# Substitutions in a minibinder against a sortilin domain protein

The target is the Sortilin N-terminal domain-containing protein from Poribacteria bacterium.

Target sequence: MIGCRVDKLTPDATWALINADIPTGQYRVPMAEHQGTLYTVSVDEALASEDGGETWNTLGTRPKGTANGLIVTTAIQKHDPKAPVTLYLALQEKGIFRSTDVGQHWTPL

Starting binder sequence: QRLLERAEEYLRENQPVYDRMRRAILEAEGAEDSPEALARLRRSPIGFPLPDENGRPVYLVRRYQ

All structures and outcomes here are computational predictions, untested by experiment.

## The first helix and the strands

The first variant changes leucine 4 to glutamate, and the binder is now predicted to bind the target far more readily. Glu4, in the binder's first helix, rests against target Trp15 just as leucine does, while binder Val17 loses contact with target Asn68. These contacts do not explain the gain. The variant becomes the parent sequence, the best design so far and the basis for further substitutions.

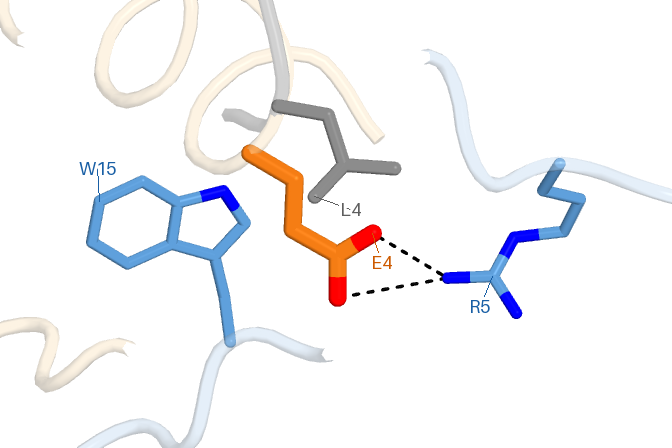
Leucine 4 (gray) to glutamate (orange), with target Arg5 and Trp15 in blue. These views use one predicted model apiece and draw its polar contacts as dashes; the text goes by what most predictions agree on, which may be fewer bonds.

Following the substitution of arginine 62 to phenylalanine, the modelled complex is less stable. Either side chain at this second-strand position touches target Ala13 and Trp15, but binder Glu4 and Glu8 now lose their contacts with that tryptophan. The added ring may disturb how the helix meets it. Arginine stays.

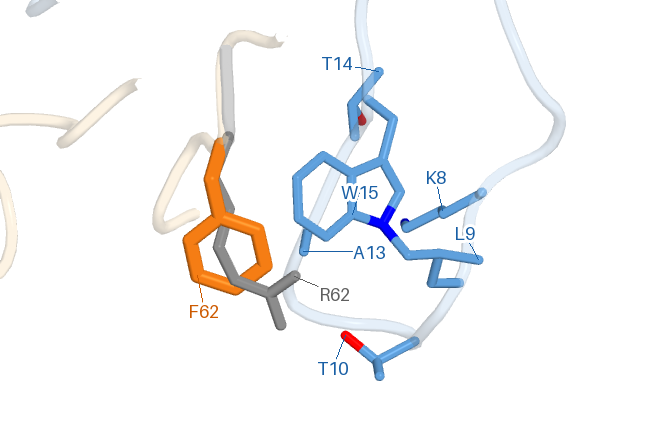
Arginine 62 to phenylalanine, with target Ala13, Thr14 and Trp15.

The predicted affinity conferred by tyrosine 59 to leucine exceeds that of the parent sequence. This second-strand residue keeps its backbone hydrogen bond to target Ile18 and its packing against Ile22 and Met31, while exchanging target Val29 for contacts with Ile18 and Ala20. A compact, branched hydrocarbon probably fits this nonpolar patch better than a phenol ring. Leu59 is carried forward.

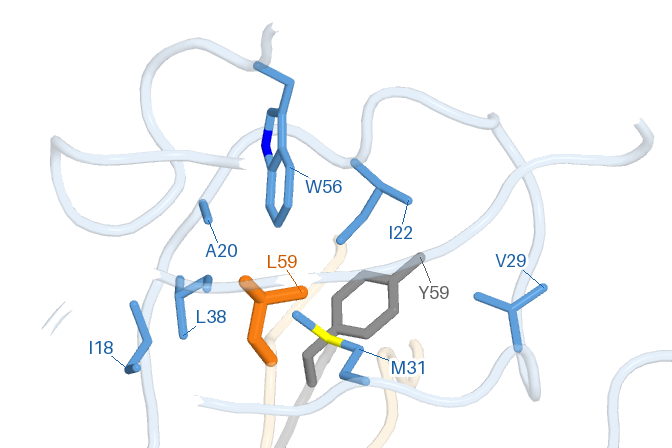
Tyrosine 59 to leucine, with target Ile18, Ala20, Ile22, Val29 and Met31.

With leucine 50 changed to proline, the binder is expected to bind much less readily. In the first strand, leucine only grazes target Tyr27, and proline only grazes Arg28. Proline restricts the backbone and lacks an amide hydrogen, so it may distort the strand; consistent with this, binder Pro45 loses its backbone hydrogen bond to target Glu33. Leucine is retained.

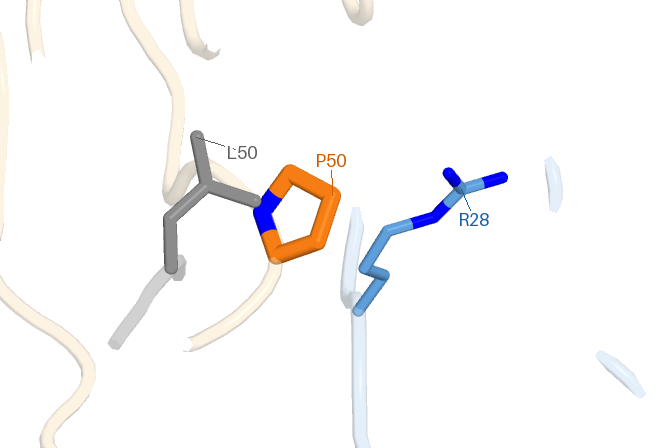
Leucine 50 to proline beside target Arg28, with the old binder overlaid on the new pose.

After the change of leucine 60 to phenylalanine, the complex is predicted to be far less stable. Leucine reaches both Trp15 and Leu17 of the target from the second strand, whereas phenylalanine meets only Trp15. The flat ring seems the wrong shape for this space, and the substitution is dropped.

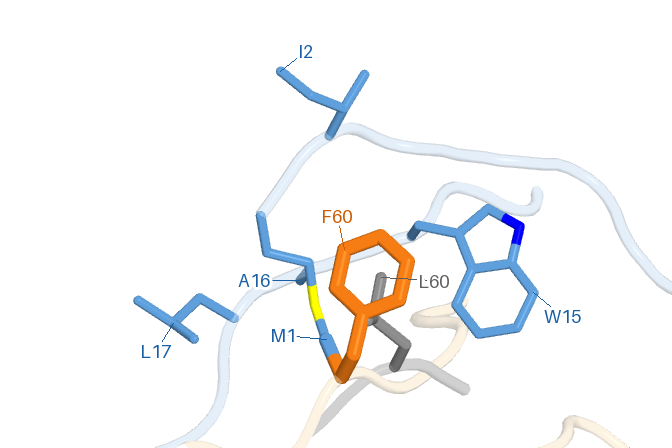
Leucine 60 to phenylalanine, with target Trp15, Ala16 and Leu17.

## Around the second helix and the target's strands

The computed affinity with arginine 43 changed to valine falls far below that of the parent sequence. Arginine, in the second helix, forms a salt bridge with target Asp12; the short, uncharged valine makes no lasting contact. Binder Pro45 also parts from target Glu33. The charge pair may help position this region, and arginine is kept.

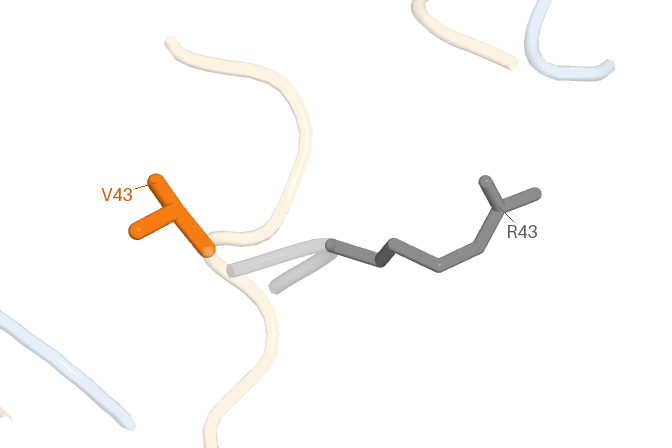
Arginine 43 to valine, with the old binder overlaid on the new pose and no target residue near enough to draw.

With glycine 47 changed to methionine, the binder is predicted to engage the target far less readily. Glycine joins the first strand to target Met31 through a backbone hydrogen bond, which gives way to simple packing in the variant. A bulky side chain probably holds the backbones apart. Glycine remains.

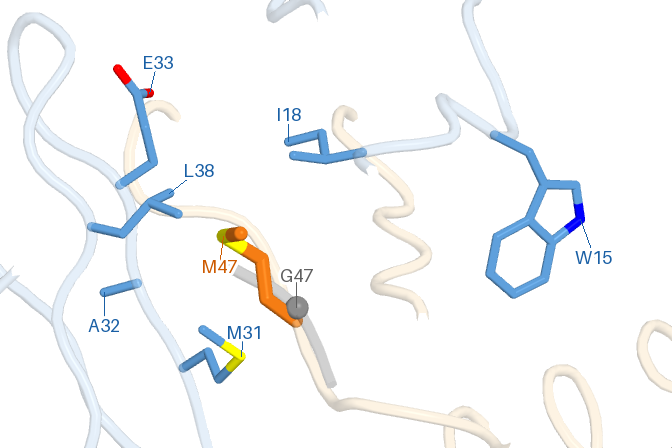
Glycine 47 to methionine, with target Met31, Ala32 and Glu33.

Following the substitution of alanine 7 to valine, the modelled complex is much less stable. Alanine sits against target Trp15, but valine touches target Leu9 instead, and binder Glu4 and Glu8 also lose the tryptophan. The branched side chain appears too large for the helix to approach closely, so alanine stays.

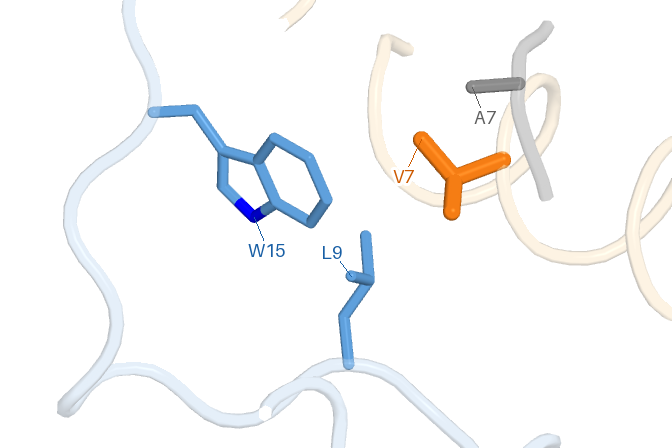
Alanine 7 to valine, with target Leu9 and Trp15.

The predicted affinity conferred by arginine 40 to serine trails that of the parent sequence by a wide margin. Arginine reaches from the second helix to hydrogen-bond with the backbone of target Ala75, whereas serine bonds to target Thr73. Backbone bonds from binder Pro45 and Gln65 to target Glu33 and Asp12 disappear, suggesting a shift in how the binder sits. Serine is not adopted.

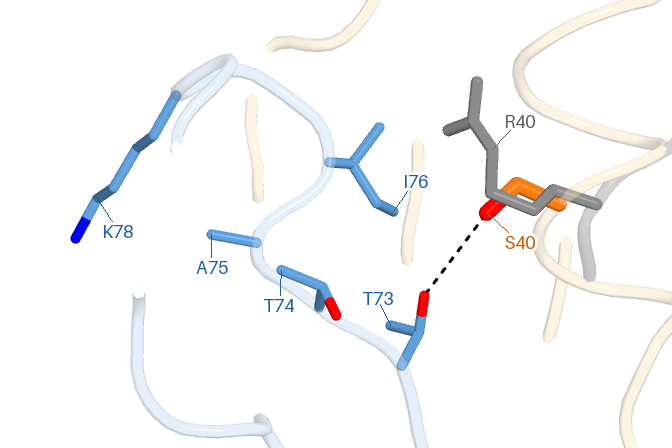
Arginine 40 to serine, with target Thr73, Ala75 and Ile76.

With leucine 59 changed to arginine, the binder is expected to bind less readily. The backbone bond to target Ile18 survives, as does packing against Ile18 and Ile22, but contacts with target Ala20 and Met31 are lost. As the comparison with tyrosine also suggests, this patch seems to prefer a compact nonpolar group. Leucine stays.

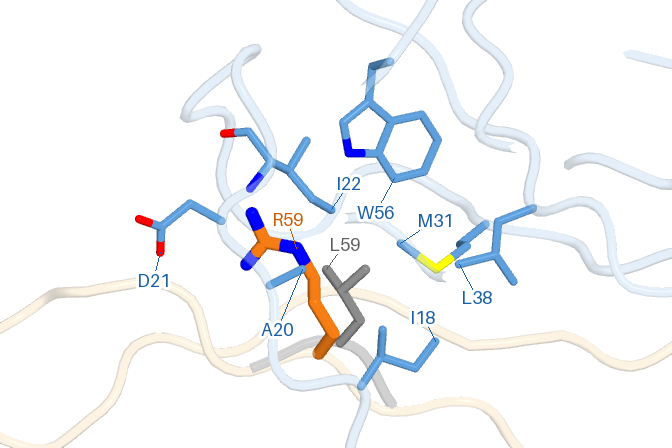
Leucine 59 to arginine, with target Ile18, Ala20, Ile22 and Met31.

After the change of leucine 60 to glycine, the computed stability of the complex drops sharply. Leucine's packing against target Trp15 and Leu17 gives way to glancing contact with Trp15 and Ala16. Taken with the phenylalanine variant, this implies that the position needs a side chain shaped to meet Trp15 and Leu17 together. The parent sequence is unchanged.

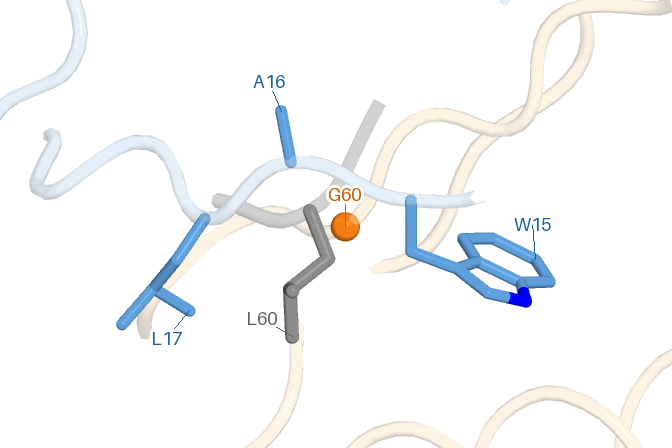
Leucine 60 to glycine, with target Trp15, Ala16 and Leu17.

The predicted affinity with tyrosine 18 changed to asparagine lies far below that of the parent sequence. From the first helix, tyrosine covers target Gly69 and Ile71 and hydrogen-bonds to the backbone of Leu70. Asparagine, though polar, is presumably too short for either role and finds no steady partner. Binder Pro45 and Gly47 also lose their backbone bonds to the target. Tyrosine is retained.

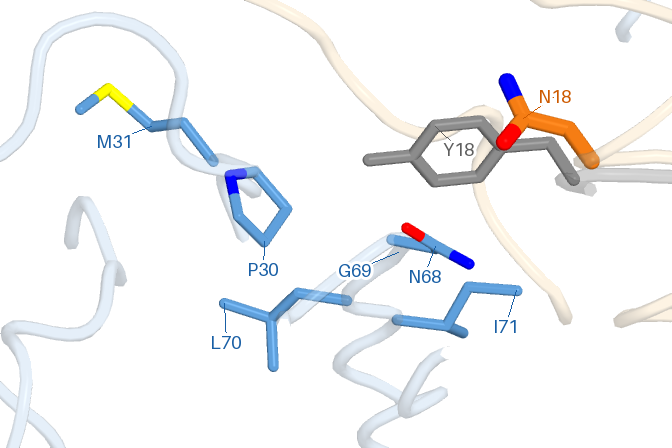
Tyrosine 18 to asparagine, with target Gly69, Leu70 and Ile71.

With proline 45 changed to glycine, the binder is predicted to bind far less readily. This loop residue keeps its backbone hydrogen bond to target Glu33 but no longer packs against it. Proline's ring probably supplies both contact surface and rigidity ahead of the first strand, and it is kept.

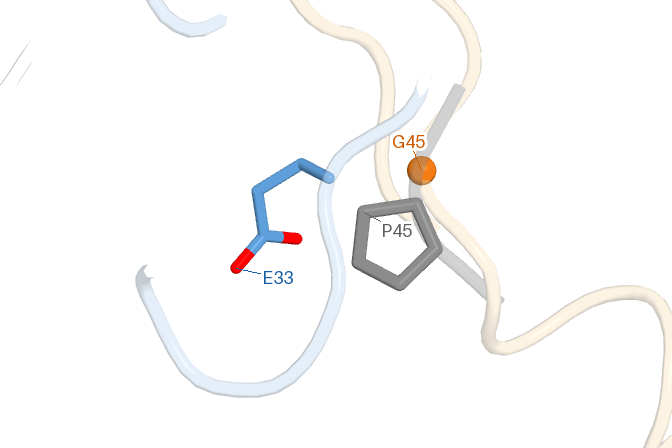
Proline 45 to glycine, with target Glu33.

## The target's Ile76 loop and Trp15 strand

Following the substitution of arginine 40 to tryptophan, the modelled complex is less stable. The hydrogen bond to target Ala75 is replaced by one to Thr73, and the ring lies against target Ile76 and His79. That packing may explain why tryptophan costs less than serine, although neither reproduces arginine's bond to the loop backbone. Arginine remains.

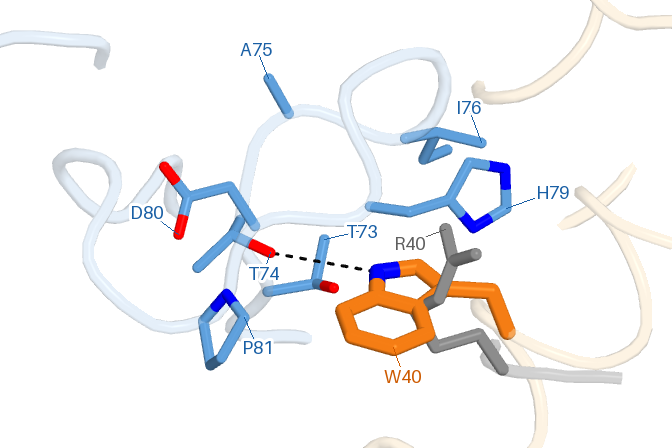
Arginine 40 to tryptophan, with target Thr73, Ala75, Ile76 and His79.

The computed affinity conferred by tyrosine 64 to glutamate falls far short of the parent sequence's. At the end of the second strand, tyrosine leans on target Asp12 and Ala13, while glutamate holds no persistent contact. Loss of the ring and repulsion from the aspartate could both contribute. The variant is set aside.

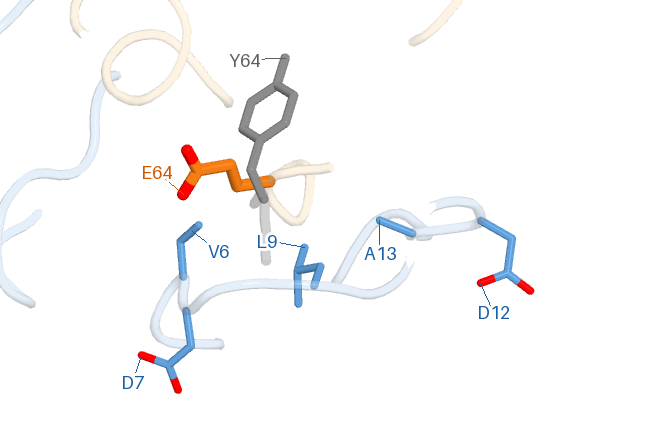
Tyrosine 64 to glutamate, with target Asp12 and Ala13.

With glutamate 8 changed to glutamine, the binder is expected to bind much less readily. Glutamate hydrogen-bonds to target Trp15, but glutamine has no stable contact, perhaps because an amide is a weaker acceptor than a carboxylate. Binder Glu4 takes up a hydrogen bond to the tryptophan, yet binder Pro45 and Gly47 lose their backbone pairing with the target. Glutamate stays.

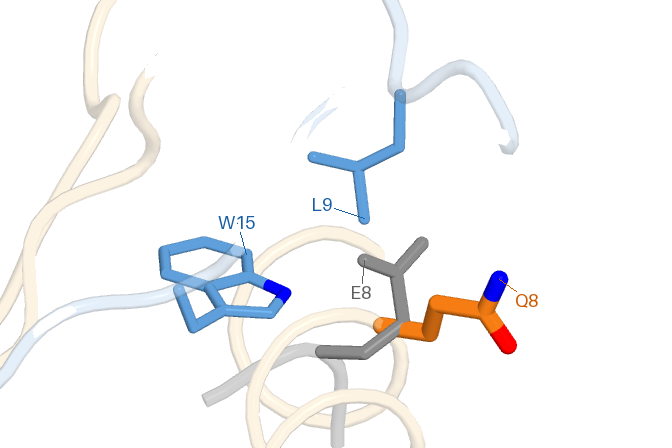
Glutamate 8 to glutamine, with target Leu9 and Trp15.

After the change of glutamate 29 to glutamine, the complex is predicted to be more stable. At the end of the first helix, this residue gives up a salt bridge to target Arg98 and packing against Ile76, but keeps its hydrogen bond to Tyr88. It now touches target Ala75 and hydrogen-bonds to the backbone of Thr74 and Ile76. Unlike a carboxylate, an amide can donate hydrogen bonds as well as accept them, which likely suits this loop. Binder Leu26 and Leu41 also gain contacts with target Ile76 and Thr73, respectively. Gln29 enters the parent sequence.

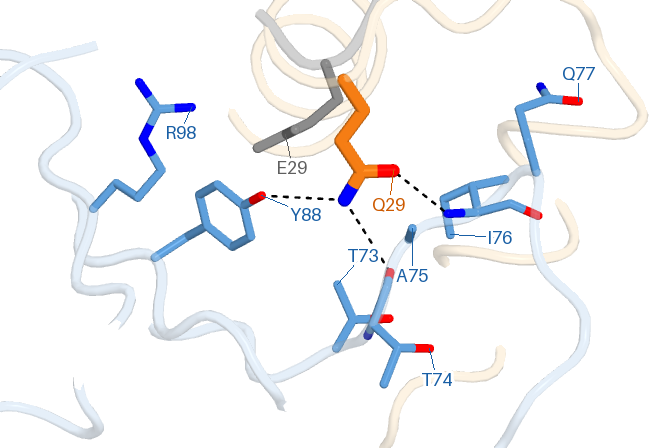
Glutamate 29 to glutamine, with target Thr74, Ala75, Ile76, Tyr88 and Arg98.

The predicted affinity with alanine 31 changed to valine trails far behind that of the parent sequence. In this binder loop, alanine touches target Gln77 and valine touches Ile76 instead. Binder Gln29 loses its bond to target Thr74, so the extra bulk may disturb the neighboring hydrogen bonds. Alanine is retained.

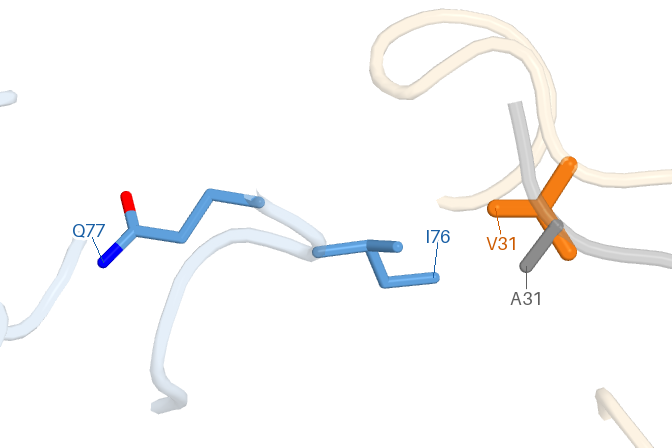
Alanine 31 to valine, with target Ile76 and Gln77.

## The whole interface

The best design combines leucine 4 to glutamate, tyrosine 59 to leucine and glutamate 29 to glutamine. It is predicted to bind far better than the starting binder, and its interface is modelled with confidence.

Final binder sequence: QRLEERAEEYLRENQPVYDRMRRAILEAQGAEDSPEALARLRRSPIGFPLPDENGRPVLLVRRYQ

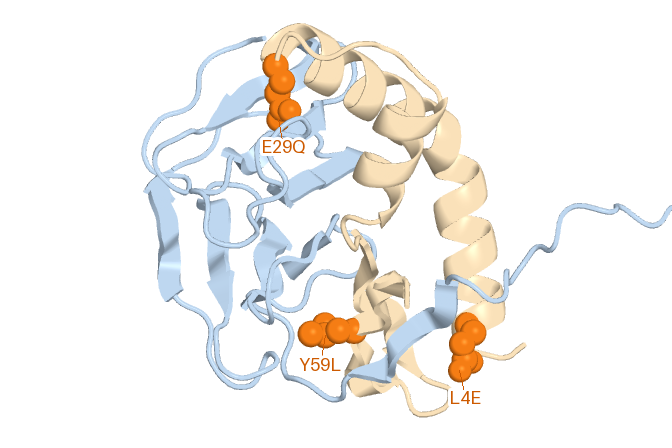
The final complex, with the target pale blue, the binder pale orange and the side chains that differ from the start as orange spheres.

The predictions favor a binder whose strands pair with the target's backbone and whose side chains fit closely around target Trp15. On the binder, that means glutamates at positions 4 and 8, a small alanine at 7, leucine at 60 and arginine over phenylalanine at 62. Binder Pro45 and Gly47 maintain backbone pairing, Leu59 suits the nonpolar patch around target Ile18 and Met31, and binder Tyr18 and Tyr64 provide aromatic packing. Binder Met21 also nestles against target Ile71 and Tyr88, though no variant tests it.

Among the other polar contacts, the predictions favor binder Gln29 and Arg40, which reach the backbone of the target's Ile76 loop, and arginine over valine at binder position 43. They disfavor added bulk at binder positions 7, 31 and 47, proline at 50, a positive charge at 59, a negative charge at 64, and the loss of side-chain packing at 18, 45 or 60.